Nanobody design against a response regulator

The target is a response regulator from the Bacteroidota/Chlorobiota group, possibly a single domain of it: MNYEKKILLVDDDIDILEQNRILFESEGFEVAIAETSNDGYEKFLEFKPACAVIDLMMEEYDSGFVLAHKIKKHPMGKKIPVYIVTAVASQTGMQFESMTPEEQEWINADDVLNKPVVLEEIISRISDFYEKQTS

The starting nanobody, numbered sequentially rather than by an antibody scheme: QVQLQESGGGLVQAGGSLRLSCAASGRTSRIILTGWFRQAPGKEREFVAAIILRSGLTNYADSVKGRFTISRDNAKNTVYLQMNSLKPEDTAVYYCAAIIGTGGDEIEAYWGQGTQVTVSS

This is the structural model for those sequences.
Amino acid sequence: MNYEKKILLVDDDIDILEQNRILFESEGFEVAIAETSNDGYEKFLEFKPACAVIDLMMEEYDSGFVLAHKIKKHPMGKKIPVYIVTAVASQTGMQFESMTPEEQEWINADDVLNKPVVLEEIISRISDFYEKQTS
Amino acid sequence: QVQLQESGGGLVQAGGSLRLSCAASGRTSRIILTGWFRQAPGKEREFVAAIILRSGLTNYADSVKGRFTISRDNAKNTVYLQMNSLKPEDTAVYYCAAIIGTGGDEIEAYWGQGTQVTVSS
Repeated sequence: MNYEKKILLVDDDIDILEQNRILFESEGFEVAIAETSNDGYEKFLEFKPACAVIDLMMEEYDSGFVLAHKIKKHPMGKKIPVYIVTAVASQTGMQFESMTPEEQEWINADDVLNKPVVLEEIISRISDFYEKQTS
Repeated sequence: QVQLQESGGGLVQAGGSLRLSCAASGRTSRIILTGWFRQAPGKEREFVAAIILRSGLTNYADSVKGRFTISRDNAKNTVYLQMNSLKPEDTAVYYCAAIIGTGGDEIEAYWGQGTQVTVSS
């Protein structure tokens, strides 16, 4: 394991934040929480997390994308995994296709994940991210 | 439902320029971001550029930074990709894509049909 267990959780639902904080703390993570995009960015700068998990829609419908964009543009943020969490609805239409993980790259996040947050999945993705950096 | 129509592709010599357009119709008020992808024969589809429509924040693939510019005209529901200093490796089918919010924190993705860009050496 070649990363500090420090995670930033950003979600406007404080009950979900506290629930997820407890889960990650049980796995040895130090956890910072934020309820808005702006507070999330301030916490990112202060806490210097090894990973960020961001709810998509908070105070604005684009809040998660804006926060992920700001983090990934920062030199520290380029070096950490940033995940956006949302419910993704598939829709059949003439011009509509399901997004693949590779196509999600344009969202300026390291992945877009479905709710609910699955602790083991997040930890596995963090490990994979940091292993790619040392290869 | 959102429909996307690309235009502006074609054949151009290396060093030249093209401007792609992506016109959106339907429920366009829910579009969060619009972007461009490209796919060359035998290769995976790759990200080119994206813009968050409300904020105007942009992101670019490293391979196109400084040569391509994404922009928006929200009044026309249209996103543009200005491609300058084109290289043969820019040859691909270019796809416009949009992410829309459908309520709560759900999103959907819509794709255009693609437009061919061919850069001759």

Every structure and binding effect described here is a computed prediction, not a measurement.

Round 1 makes L33->H + R54->L in the binder's CDR1 and CDR2, and I'd call the pair a predicted winner for binding. The starting design has no reliable placement on the target, whereas now H33 rests against target I107, and L54 against target E60 and D62. Neither substitution can be credited alone. Both enter the baseline, the best design so far, against which the next round is judged.

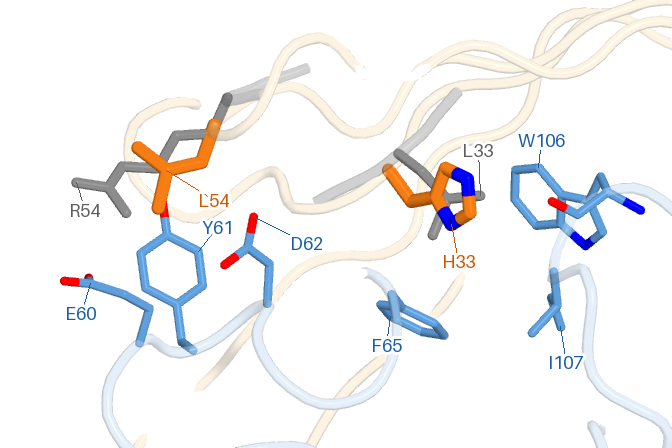
L33->H + R54->L near target E60, D62, W106 and I107, with old side chains gray, new ones orange and target residues blue. Only one of the repeated predictions is pictured each time, with dashes for its possible hydrogen bonds; the description keeps to bonds found in a majority of the models.

Round 2 tries D105->G in CDR3, and predicted binding is reduced. D105 forms a salt bridge with target K115 and a backbone hydrogen bond to target T86, though it lies near the like-charged target D55. With glycine, the complex becomes uncertain, perhaps because the salt bridge is gone and the loop is looser. D105 stays.

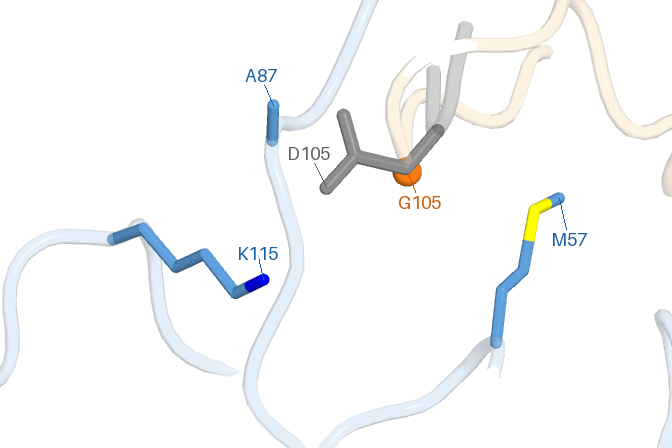
D105->G beside target M57, A87 and K115.

In round 3, L54->H + I107->M makes the nanobody bind about the same in the prediction. H54 keeps target D62 but loses E60. In CDR3, binder I107 nestles among target L56, T86, V88 and F96 and pairs its backbone with target A87 and A89. Methionine gives up that pairing and contacts target L56, F65, F96 and V112. Gains elsewhere, including a salt bridge from binder R45 to target E102, may compensate. The baseline stands.

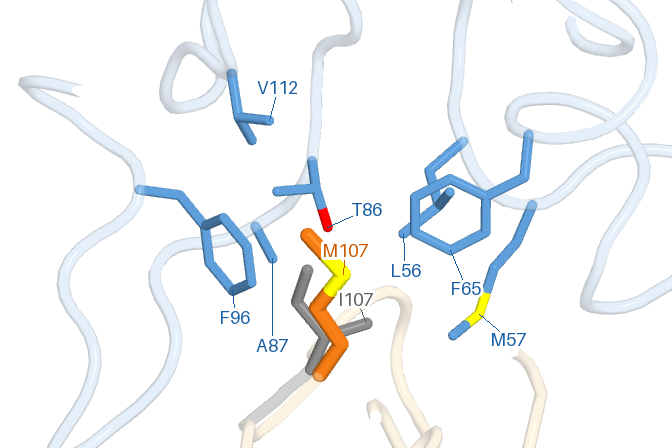
Binder I107->M among target L56, F65, F96 and V112.

Round 4 tests T58->Q in CDR2, which I'd call neutral for predicted binding. Threonine only grazes target H69 and K73, and glutamine only H69, so the position appears peripheral. T58 is retained.

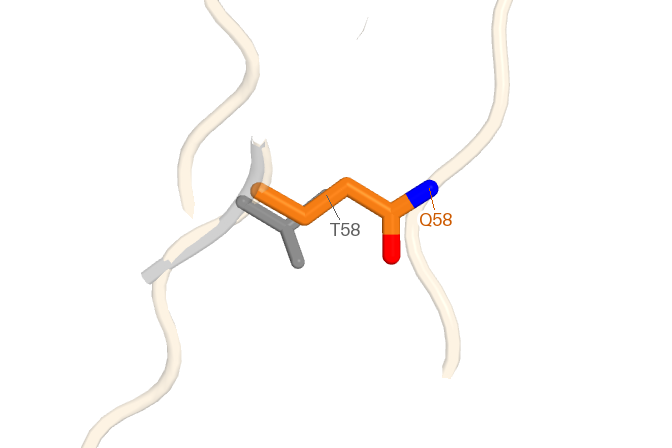
T58->Q, with no target residue near enough to draw.

Round 5 combines H33->L + T58->Q + I107->W, and predicted binding falls sharply. No dependable pose remains to replace the baseline's contacts at 33 and 107. Since T58->Q is neutral alone, suspicion falls on removing the histidine, crowding the pocket at target L56 and F96 with tryptophan, or both. None is kept.

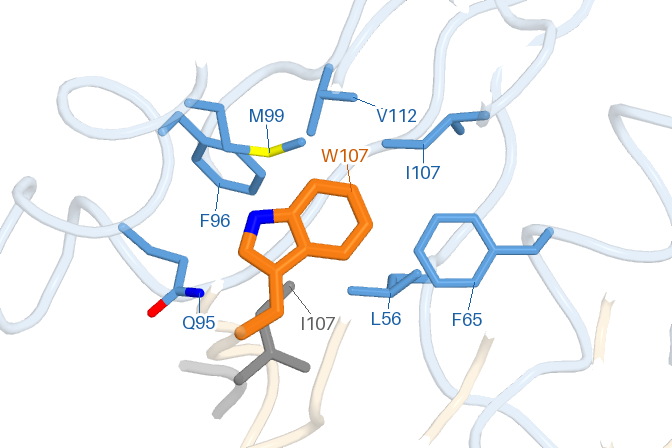
Binder I107->W among target L56, F65, F96 and V112.

In round 6, I107->F alone makes the nanobody bind far worse in the prediction. The isoleucine's packing and backbone pairing give way to an unresolved placement. Phenylalanine is also hydrophobic, so the likely problem is shape: a rigid ring may not fit where a branched or flexible chain does. Isoleucine stays.

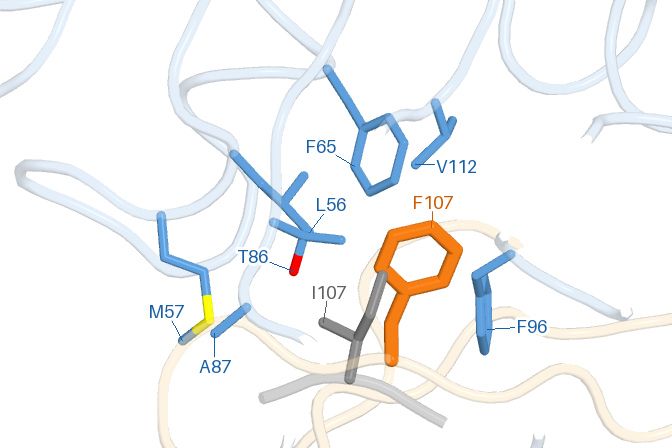
Binder I107->F among target L56, F65, T86 and F96.

Round 7 brings H33->K + I52->Y + T58->I, which I'd call a heavy loser for predicted binding. In the baseline, H33 touches target I107, and I52 in CDR2 lies against target D62, F65 and V66. The variant cannot be placed with confidence. A charge or a bulky ring could disturb this largely nonpolar surface, but the effects cannot be separated, and all three are dropped.

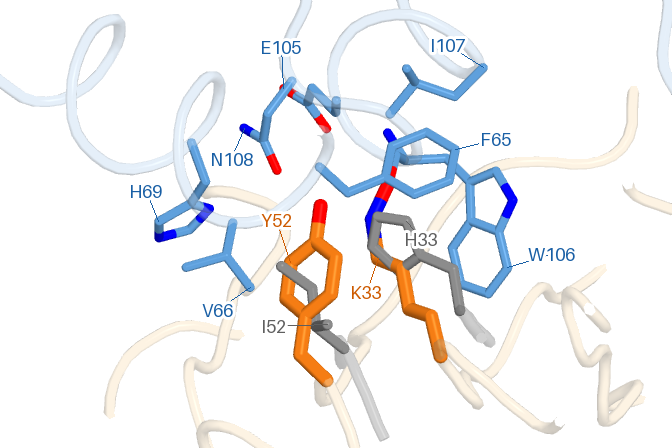
I52->Y + H33->K near target F65, V66, H69 and W106.

Round 8 makes E106->V in CDR3, and predicted binding improves. Glutamate only brushes target M57, A87 and A89, while valine settles against A89. A small nonpolar side chain plausibly suits these neighbors better than a carboxylate. Binder S55 also gains a backbone hydrogen bond to target D62, although H33 leaves target I107. V106 joins the baseline.

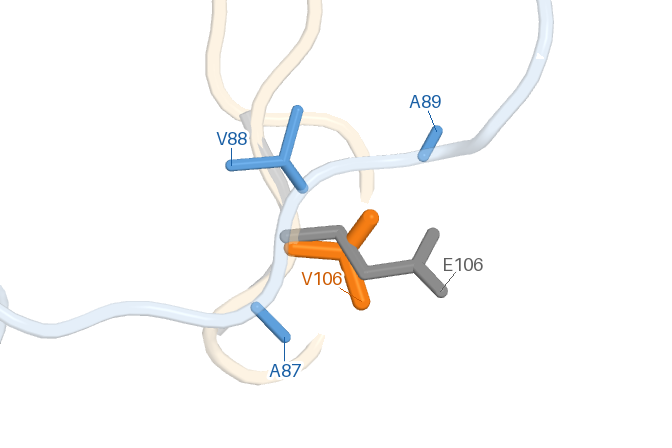
E106->V beside target A87, V88 and A89.

In round 9, A50->I in CDR2 makes the nanobody bind far worse in the model. Alanine sits directly against target W106, and with isoleucine no convincing complex emerges. There is probably too little room beside the tryptophan for a larger, branched side chain. A50 stays.

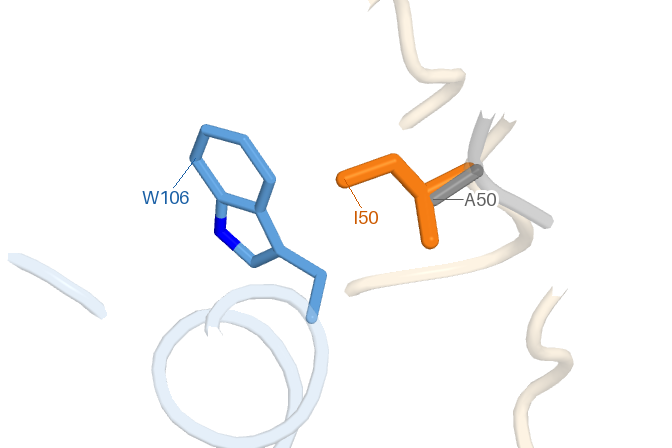
A50->I beside target W106.

Round 10 tries T34->V in CDR1, and I'd call it a big predicted winner. Threonine hardly reaches target W106, whereas V34 hydrogen-bonds to it through the backbone. Framework R45 gains a salt bridge with target E102, and A50 loses contact with target W106. Valine's side chain cannot hydrogen-bond, so swapping a hydroxyl for a methyl presumably acts indirectly, by adjusting how the backbone sits. V34 is carried forward.

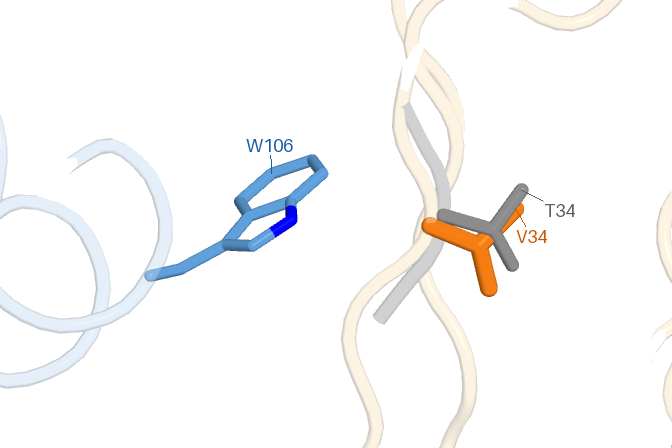
T34->V beside target W106.

Round 11 pairs L54->R + A109->P, and predicted binding is greatly reduced. R54 keeps leucine's contacts with target E60, Y61 and D62 and adds salt bridges to both acids. In CDR3, P109 still touches target M94 and F96 but loses alanine's backbone hydrogen bonds with target T92, G93 and M94. Proline lacks an amide hydrogen and constrains the chain, making it the likelier cause. The pair is rejected.

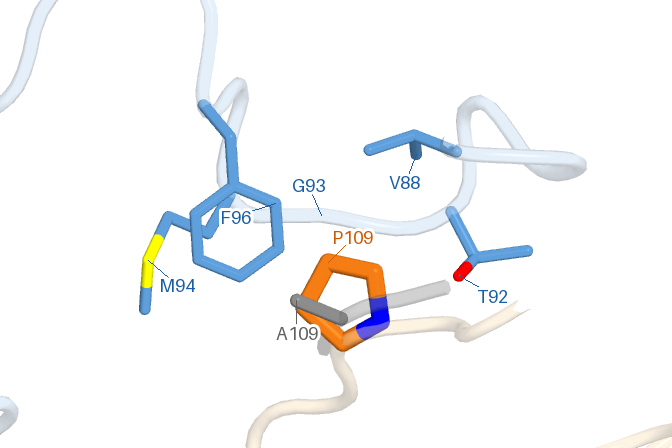
A109->P near target T92, G93, M94 and F96.

In round 12, I107->Y makes the nanobody bind worse in the prediction. Tyrosine keeps target L56 and hydrogen-bonds to the backbone of target Y61, but gives up isoleucine's other packing and its backbone pairing. The bonds from V34 to target W106 and from A109 to target G93 also disappear, suggesting that the ring shifts the wider interface. The baseline is unchanged.

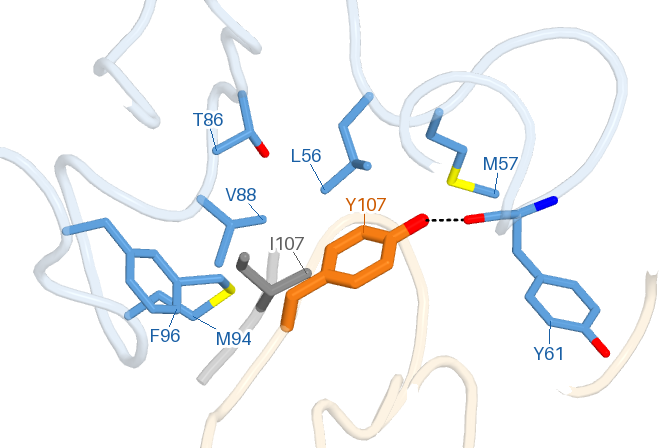
Binder I107->Y among target L56, Y61, V88 and F96.

Round 13 tests L57->I + I107->K, which I'd call a loser for predicted binding by a wide margin. L57 in CDR2 lies on target V66 and H69, and binder I107 fills its nonpolar pocket, but the variant has no trustworthy pose. Burying lysine's charge is probably costly, though the altered branching at 57 may contribute. Neither is kept.

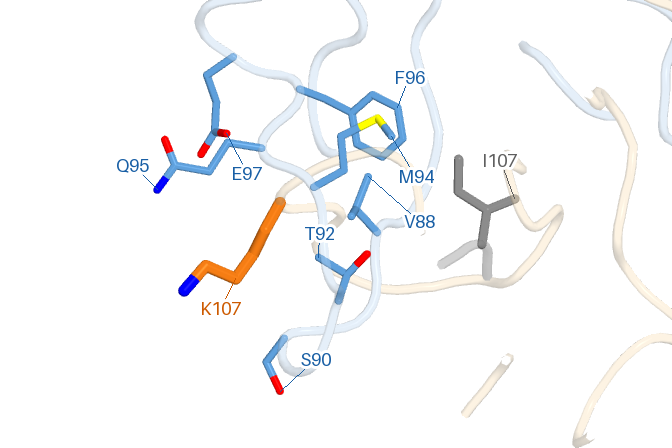
Binder I107->K, laid onto the earlier design's pose, near target V88, M94 and F96.

Round 14 makes E108->G in CDR3, and predicted binding is essentially unchanged. Glutamate leans on target A89, while glycine only skims target A89 and T92, and V106 picks up target A87. The side chain seems to contribute little. E108 remains.

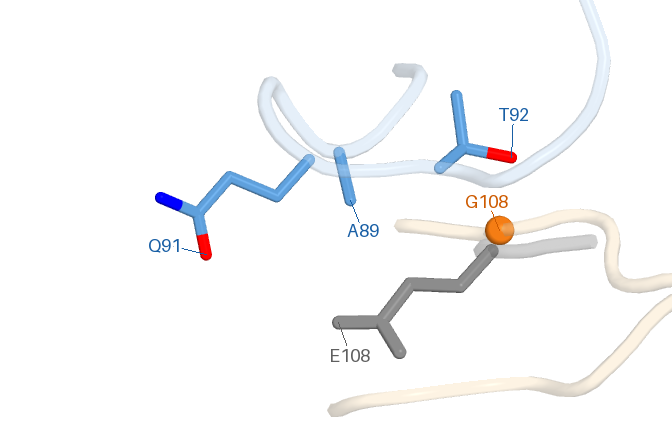
E108->G beside target A89, Q91 and T92.

In round 15, L54->R + S55->V + G101->L makes the nanobody bind better in the prediction. R54 again forms salt bridges with target E60 and D62. V55 trades a backbone hydrogen bond to target D62 for a glancing contact with target V66. In CDR3, L101 reaches target M57 and Y61, where glycine had no steady contact. Charge pairing and added nonpolar packing may both help, but no substitution is isolated. All three enter the baseline.

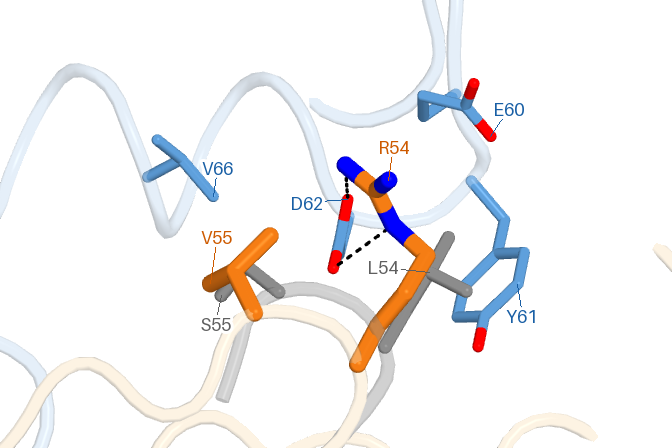
L54->R + S55->V near target E60, Y61, D62 and V66.

Round 16 tries I99->L in CDR3, and I'd call it a predicted loser. Leucine keeps target F65, F96 and W106 but loses target I107. Further along the loop, binder V106 and I107 lose contacts with target V88 and A89, so isoleucine's branching may help position CDR3. I99 stays.

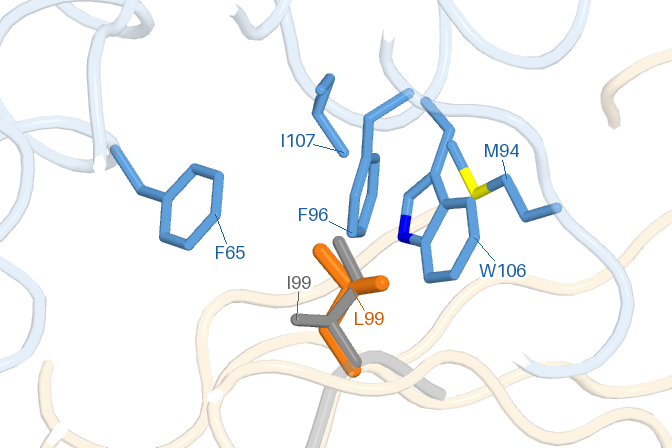
I99->L among target F65, F96, W106 and I107.

The best design is that of round 15, predicted to bind far better than the start, with a confidently modelled interface. It carries L33->H + T34->V + S55->V + G101->L + E106->V, with position 54 back at its original arginine: QVQLQESGGGLVQAGGSLRLSCAASGRTSRIIHVGWFRQAPGKEREFVAAIILRVGLTNYADSVKGRFTISRDNAKNTVYLQMNSLKPEDTAVYYCAAIILTGGDVIEAYWGQGTQVTVSS

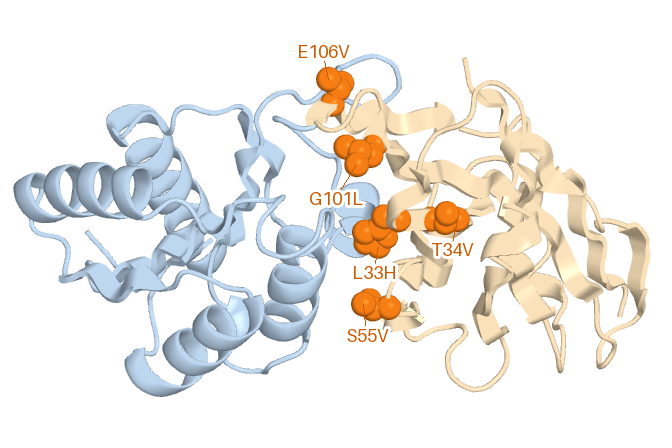
The final complex, with the target pale blue, the binder pale orange and side chains that differ from the start as orange spheres.

The predictions favor a binder that closely covers the nonpolar surface around target F65, F96 and W106. Binder H33, I52, I99 and I107 carry much of that packing, supported by valine at 34 and a small residue at 50. Position 107 wants an aliphatic chain, with methionine tolerated in the one pairing tried, and 99 prefers isoleucine to leucine. Around this core, the favored design has nonpolar side chains at 101 and 106, backbone pairing between CDR3 and the loop around target V88, and arginines at 54 and 45 facing target E60/D62 and E102/E103. Binder positions 58 and 108 look less sensitive. The predictions argue against aromatic rings at 107, added bulk at 50 and glycine at 105 and, less certainly because they came with other substitutions, lysine at 107 and proline at 109.